A minibinder against a bacterial Dabb family protein

The starting design was a 63-residue minibinder that lay with its first strand along the edge of a sheet in the target, a bacterial Dabb family protein. All structures and binding effects described here came from computation, and none was measured.

Target sequence: MIKHLVFFKFTPETTEAQKQEFQAMLDGLPGKIAEIKSYQAGADVVRSARAFDFALIMDFENLADLEIYAKHEHHLPVVERSKGICAQVASVDFEYA

Starting design: RSREDLPVRVNVRVMLFDGEVEVPYTDYAESEEDALELAMEYIEAGVEEAERQQREAREEAEQ

This is the structural model for those sequences.
Amino acid sequence: MIKHLVFFKFTPETTEAQKQEFQAMLDGLPGKIAEIKSYQAGADVVRSARAFDFALIMDFENLADLEIYAKHEHHLPVVERSKGICAQVASVDFEYA
Amino acid sequence: RSREDLPVRVNVRVMLFDGEVEVPYTDYAESEEDALELAMEYIEAGVEEAERQQREAREEAEQ
Repeated sequence: MIKHLVFFKFTPETTEAQKQEFQAMLDGLPGKIAEIKSYQAGADVVRSARAFDFALIMDFENLADLEIYAKHEHHLPVVERSKGICAQVASVDFEYA
Repeated sequence: RSREDLPVRVNVRVMLFDGEVEVPYTDYAESEEDALELAMEYIEAGVEEAERQQREAREEAEQ
């Protein structure tokens, strides 16, 4: 199994409407990309000094399925939007039994 | 036992500004919980390193 975590920090110029649209785009991916075995996402609620603003968690069966997701036609618009509204993106992929 | 024999392989990648600066890490952990702790540490380290690289590049461009 692969755990895929992504953390986003929006630019100061990013509006609440843009953030909501971005989350809606992400929330739609499980219905369009079969390789996503599970999905959870949400905004940061603690707001510590070095916190990211938004996080997602996905599970994939293996690295090959993660790669299919990464190149998927429905994922590419999400990547493009993140480039327009995020200052930082951090990702973690860990493999486990 | 080497660290690479641990059951959980962890990849961390920190990117700034459209992927212009990317700082990758790979490590191994005993469990999912330990992998998450490593990830948190690597994310913090990766942000600092990425900001350092970006600052250094900007200073050289201004010279």

Binder residues Arg9, Asn11, Arg13, Met15 and Phe17 formed backbone hydrogen bonds with the target strand running from Ala87 to Glu95. The binder's first helix covered the adjoining sheet face, with Ile43 against target Phe7, Phe52, Ala90 and Val92. Target Phe94 was surrounded by binder Val8, Val10, Glu32, Ala35 and Leu36. Every replacement was made in the binder, on the best design so far, called the template.

Round 1 combined Val10 to Ile, Glu44 to Gln and Glu51 to Arg, and gave a loss in predicted affinity. Ile10 reached target Val92 as well as Phe94, Gln44 hydrogen-bonded to target Arg50, and position 51 still only grazed target Gln88. The added contacts did not explain the loss, and the template was kept.

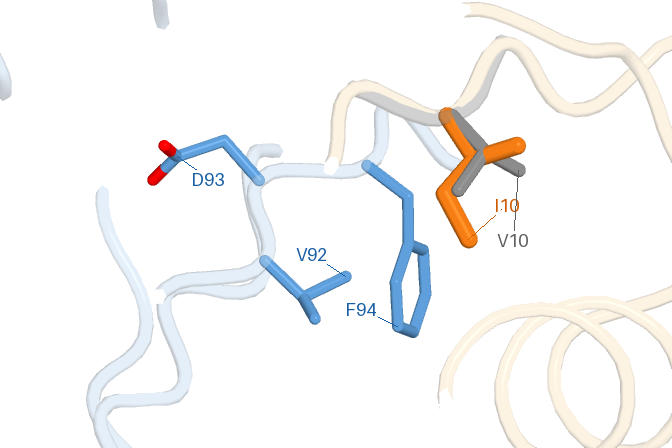
Val10 to Ile near target Val92, Asp93 and Phe94, with the old side chain gray, the new one orange and target residues blue. Throughout, dashed lines are the polar contacts of just the one model drawn; the text goes by what most predictions agree on, which may be fewer bonds.

For the Ala35 to Leu variant of round 2, predicted binding deteriorated sharply. Ala35 had rested against target Phe94, and with leucine there the binder could not be placed reliably. The space beside the ring probably had room for a methyl group but not a bulky branch.

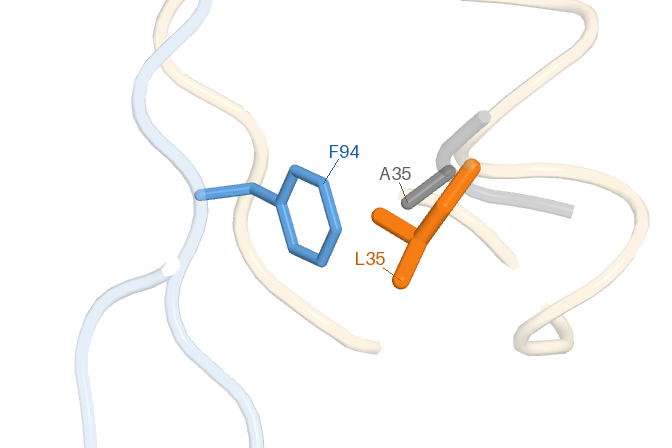
Ala35 to Leu beside target Phe94.

Round 3 evaluated Ala39 to Gly, and the result was a tighter predicted binder than the template. Alanine had sat against target Val92, which glycine hardly reached. Binder Val10 and Leu36 also eased off target Phe94, and Arg9 lost its backbone bond to target Glu95. These losses did not account for the gain, though removing the methyl may have let the helix settle differently. The variant became the template.

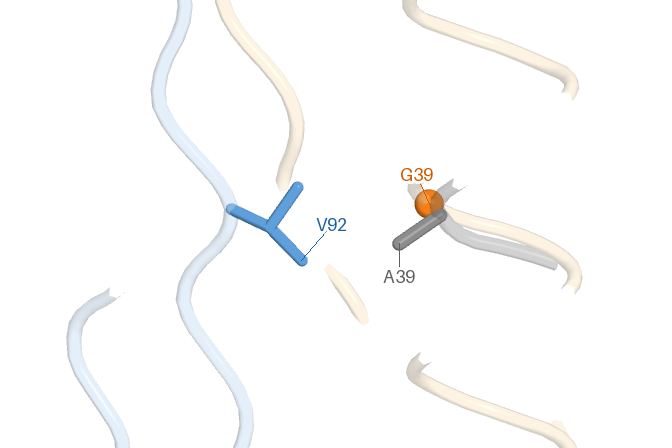
Ala39 to Gly beside target Val92.

With Glu20 to Asp and Ile43 to Arg in round 4, the modelled association improved. Position 20 made no lasting target contact in either form. Arg43 gave up target Val92 but kept Phe7, Phe52 and Ala90, and added a salt bridge to target Asp44. Arginine can lay its hydrocarbon stem on a nonpolar patch while its charge reaches beyond the rim, which may have helped. Binder Met40 now met Val92 and Leu36 returned to Phe94, while Met15 lost its side-chain contact with target Val89. Both replacements were carried forward, with neither tested alone.

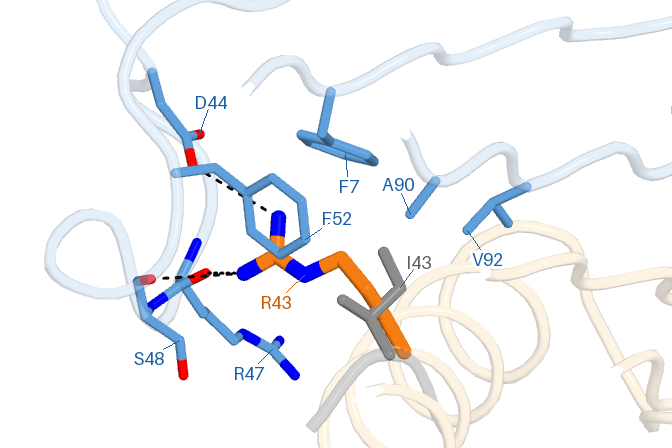
Ile43 to Arg among target Phe7, Asp44, Phe52, Ala90 and Val92.

In the round 5 variant, Glu32 to Leu with Glu44 to Asn, predicted recognition of the target was far poorer. Glu32 had lain against target Phe94 and Tyr96, and Glu44 against target Ser48. No dependable complex emerged, so the loss could not be traced to either position.

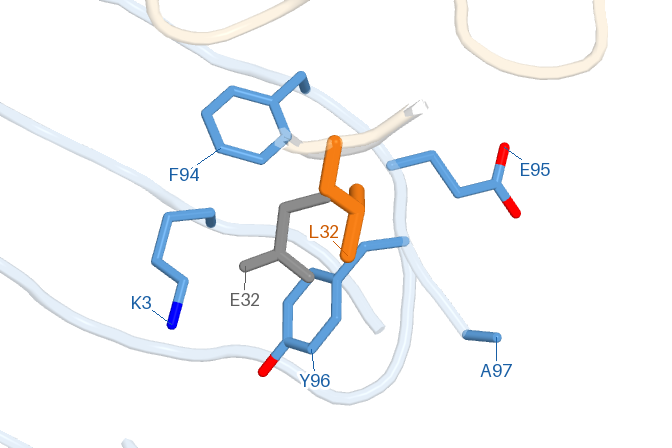
Glu32 to Leu, laid onto the earlier design's pose, near target Lys3, Phe94 and Tyr96.

Round 6 paired Glu32 to Asp with Met40 to Ile and gave a large loss in predicted affinity, leaving the binding mode uncertain. Aspartate kept the charge but shortened the chain that had met target Phe94 and Tyr96. Isoleucine put a rigid branch where flexible methionine had reached target Phe7 and Val92. Either could have spoiled the fit.

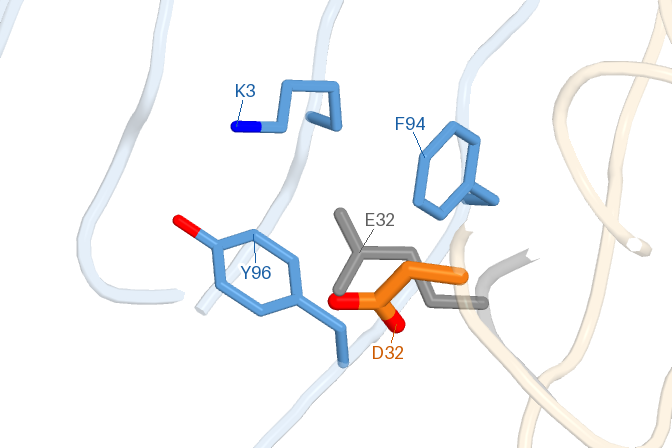
Glu32 to Asp near target Lys3, Phe94 and Tyr96.

For the Phe17 to Pro variant of round 7, computed binding deteriorated greatly. This loop phenylalanine had nestled against target Lys83, Cys86 and Val89 while its backbone bonded to Ala87. Proline has neither an aromatic ring nor an amide hydrogen, and it restricts the backbone, which may be why the model found no convincing complex.

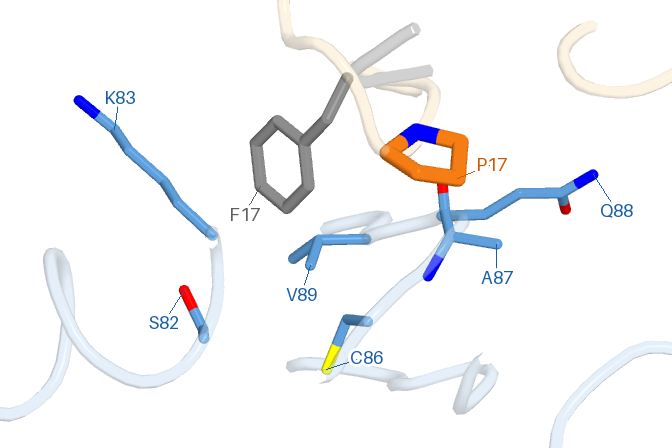
Phe17 to Pro, laid onto the earlier design's pose, near target Lys83, Cys86, Ala87 and Val89.

Round 8 evaluated Leu16 to Tyr with Glu37 to Asp, and the result was a much looser predicted binder, with no trustworthy placement. Leu16 had leaned on target Gln88, whereas Glu37 only brushed target Arg47. The ring may have been too bulky, or aspartate may have weakened the helix.

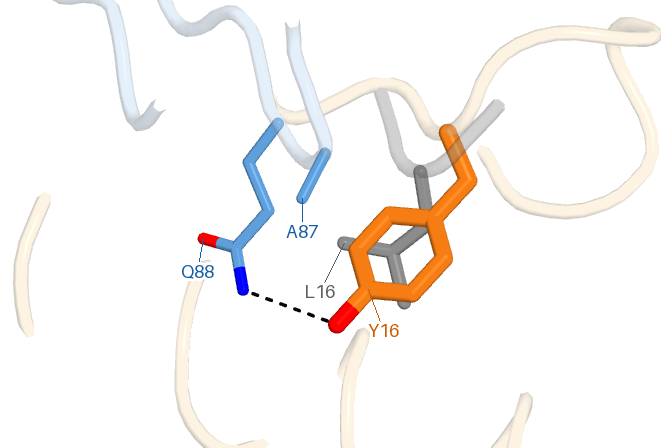
Leu16 to Tyr beside target Ala87 and Gln88.

With Val12 to Met and Arg43 to Leu in round 9, the modelled association deteriorated severely and the docking became unreliable. Val12 had fitted against target Val92, and methionine is longer and less suited to a strand. Leucine could not retain the salt bridge from Arg43 to target Asp44. The two effects were not separated.

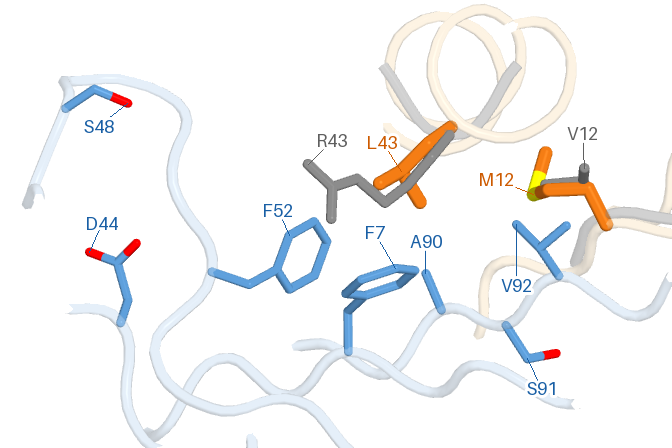
Arg43 to Leu and Val12 to Met near target Phe7, Asp44, Phe52, Ala90 and Val92.

In the round 10 variant, Leu16 to Asp with Arg43 to Ile, predicted recognition was essentially intact. Asp16 stayed against target Gln88 and added a hydrogen bond to it. Ile43 lost the salt bridge but regained target Val92, which binder Met40 released. Binder Met15, Glu32 and Leu36 picked up contacts with target Val89, the Ala97 backbone and Leu5, respectively. The salt bridge thus appeared dispensable in this combination, but the template stayed unchanged.

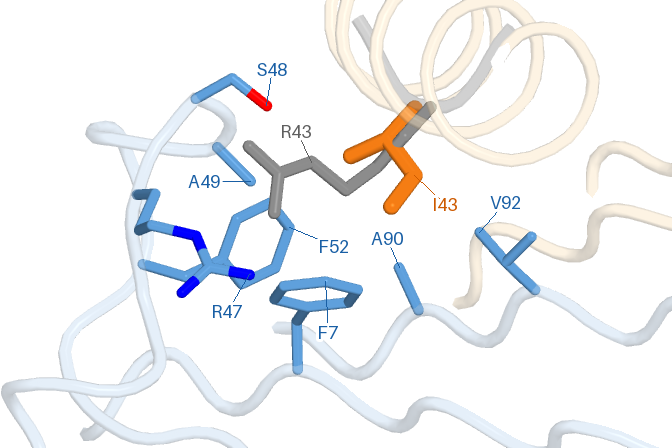
Arg43 to Ile among target Phe7, Phe52, Ala90 and Val92.

Round 11 joined Leu36 to Ala with Glu44 to Trp and gave a steep loss in predicted affinity, with no well-defined complex. Alanine would have removed much of the cover Leu36 gave target Phe94, while tryptophan introduced a large ring beside target Ser48. A cavity, crowding or both could have been responsible.

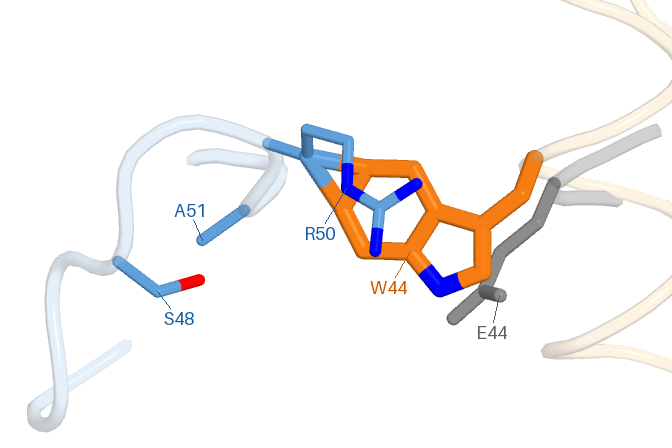
Glu44 to Trp near target Ser48, Arg50 and Ala51.

For the Phe17 to Gln variant of round 12, predicted binding deteriorated drastically, and the binder's position was unresolved. Unlike proline, glutamine could still offer a normal backbone to target Ala87. The result therefore suggested that the ring's fit against target Lys83, Cys86 and Val89 mattered in itself.

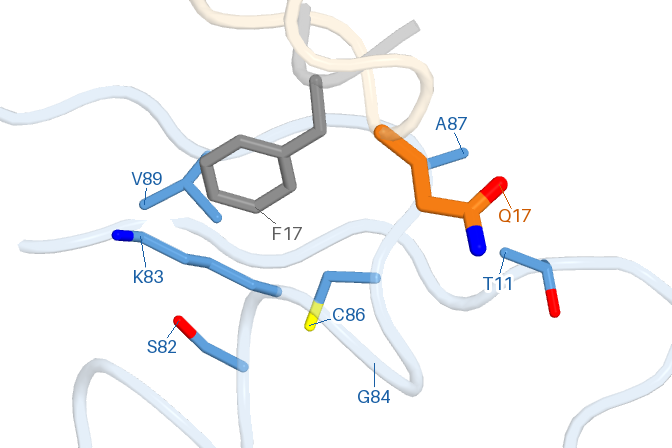
Phe17 to Gln near target Lys83, Cys86, Ala87 and Val89.

Round 13 evaluated Arg9 to Ile, and the result was a far looser predicted binder that could not be docked with any certainty. In the template, Arg9 only skimmed target Asp93, Phe94 and Glu95, too little to explain the drop. Its positive charge may have complemented that acidic stretch or supported the binder's own fold.

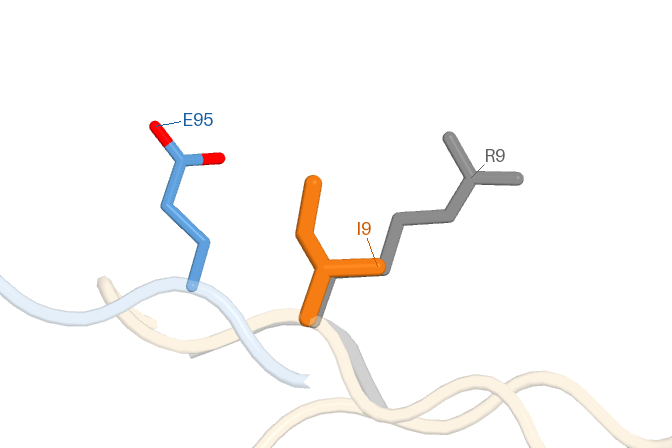
Arg9 to Ile beside target Glu95.

With Val10 to Ile and Arg13 to Gly in round 14, the computed association deteriorated heavily, and no credible arrangement remained. Val10 had been only lightly in touch with target Val92 to Phe94, while Arg13 shared backbone bonding with target Ser91. Glycine may have loosened the pairing strand, although Ile10 had also been part of the round 1 loss.

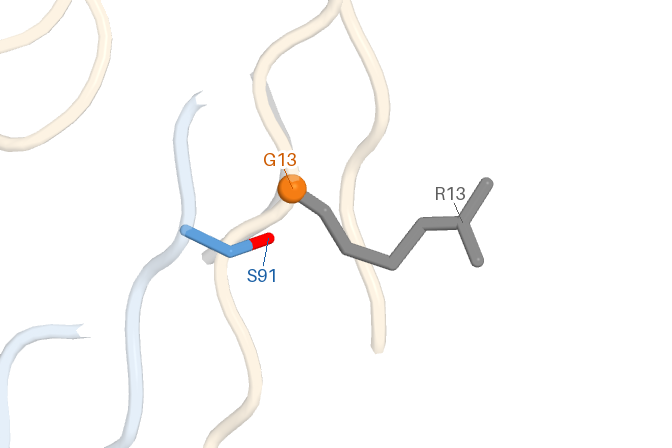
Arg13 to Gly beside target Ser91.

In the round 15 variant, Val47 to Tyr, predicted recognition was much poorer. Valine had made a compact nonpolar contact with target Phe52. Tyrosine left the complex ill-defined, probably because its ring did not fit between the helix and the target.

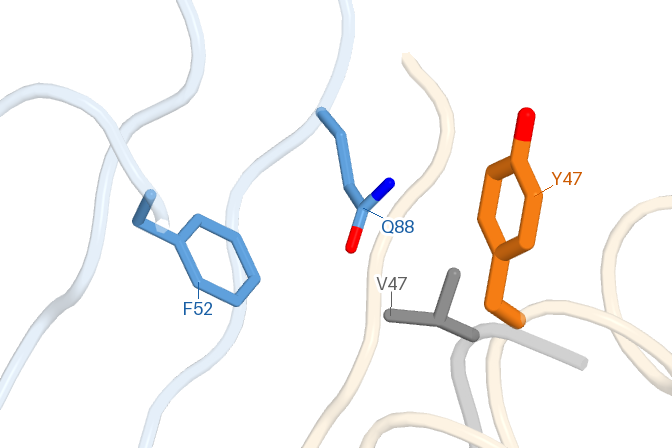
Val47 to Tyr near target Phe52 and Gln88.

Round 16, Glu44 to Ser, gave roughly unchanged predicted affinity. Glutamate had touched target Ser48, and serine made no persistent contact, so that interaction seemed to contribute little. This cast more suspicion on the position 32 and 36 replacements in rounds 5 and 11, without clearing Asn44 or Trp44. The template was kept.

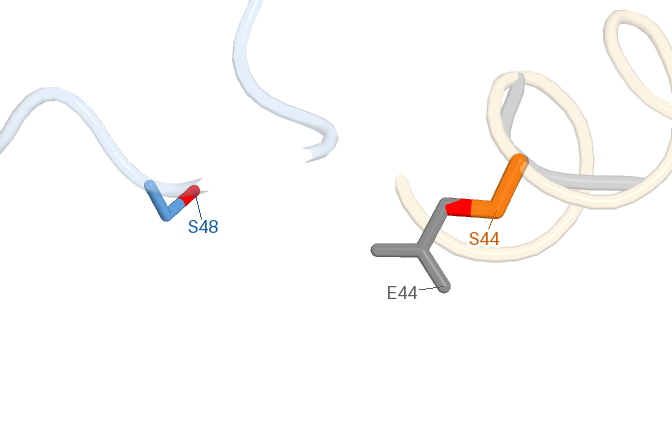
Glu44 to Ser beside target Ser48.

For the round 17 variant, with Val8 to Ile, Leu16 to Ile and Pro24 to Thr, predicted binding improved. Ile8 kept the contact with target Phe94 and Ile16 the one with target Gln88, while position 24, in the second strand, stayed clear of the target. Isoleucine and threonine both favor strands, so a steadier binder sheet was plausible, as was fuller cover of Phe94. No single replacement could be credited, and all three entered the template.

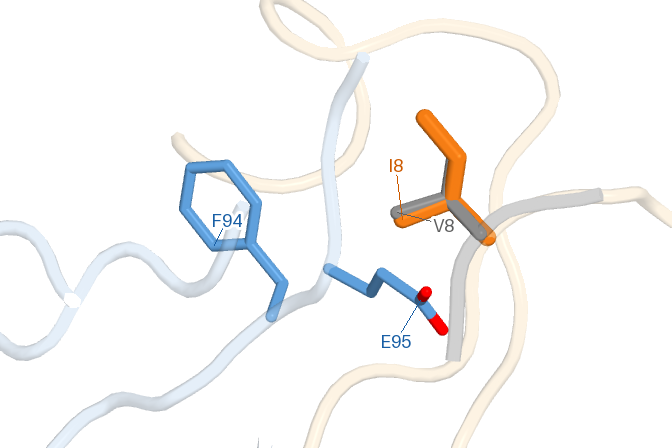
Val8 to Ile near target Phe94 and Glu95.

Round 18 evaluated Asn11 to Thr, Phe17 to Pro and Ser31 to Thr, and the result was a much looser predicted binder. Thr11 preserved the backbone bond to target Asp93, and position 31 remained away from the interface. Pro17 retained only target Lys83, losing Cys86, Val89 and the bond to Ala87. Binder Ile16 also came off target Gln88, although Val10 regained Phe94. That end of the pairing seemed to have lifted, consistent with round 7.

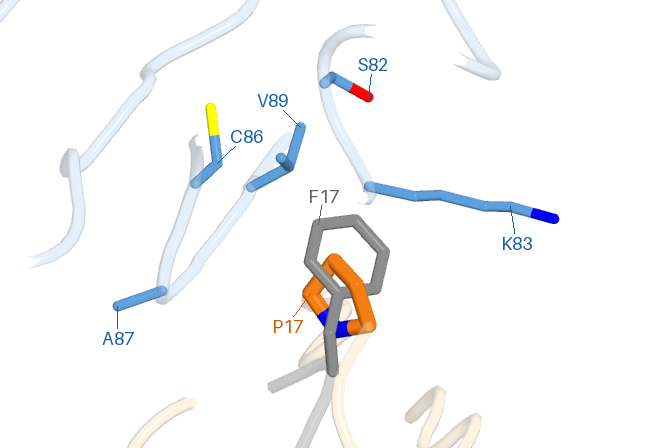
Phe17 to Pro near target Lys83, Cys86, Ala87 and Val89.

The best design overall was the round 17 template, predicted to bind far better than the start and with a confidently modelled interface. It carried Val8 to Ile, Leu16 to Ile, Glu20 to Asp, Pro24 to Thr, Ala39 to Gly and Ile43 to Arg.

Final design: RSREDLPIRVNVRVMIFDGDVEVTYTDYAESEEDALELGMEYREAGVEEAERQQREAREEAEQ

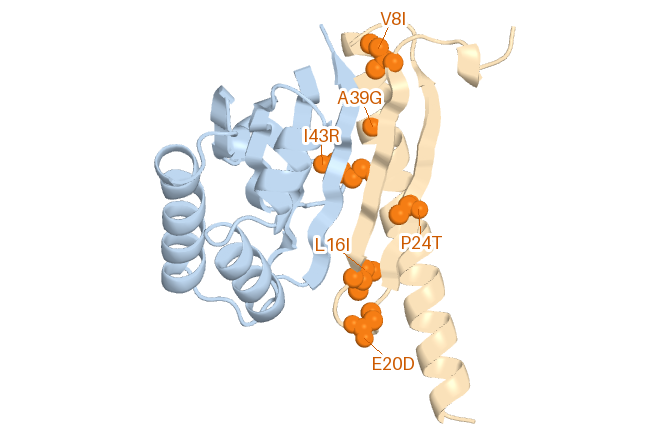
The whole final complex, with the target pale blue, the binder pale orange and side chains that differ from the start as orange spheres.

The predictions favored a binder that extended the target's sheet through backbone bonds from positions 11, 13, 15 and 17, with aromatic Phe17 against target Lys83, Cys86 and Val89. Around target Phe94 they favored nonpolar Ile8 and Leu36, a small Ala35 and the long chain of Glu32. Across target Val92, Phe7 and Phe52, the preferred set was compact Val12 and Val47, Gly39, flexible Met40 and a side chain with ample hydrocarbon at 43. Arginine or isoleucine could serve there, and the arginine's salt bridge was not a steady feature of the final complex. Position 16 accepted leucine, isoleucine or aspartate in the combinations tried, and position 44 tolerated serine. The clearest things to avoid were added bulk at 35 or 47, proline or glutamine at 17, and isoleucine in place of Arg9.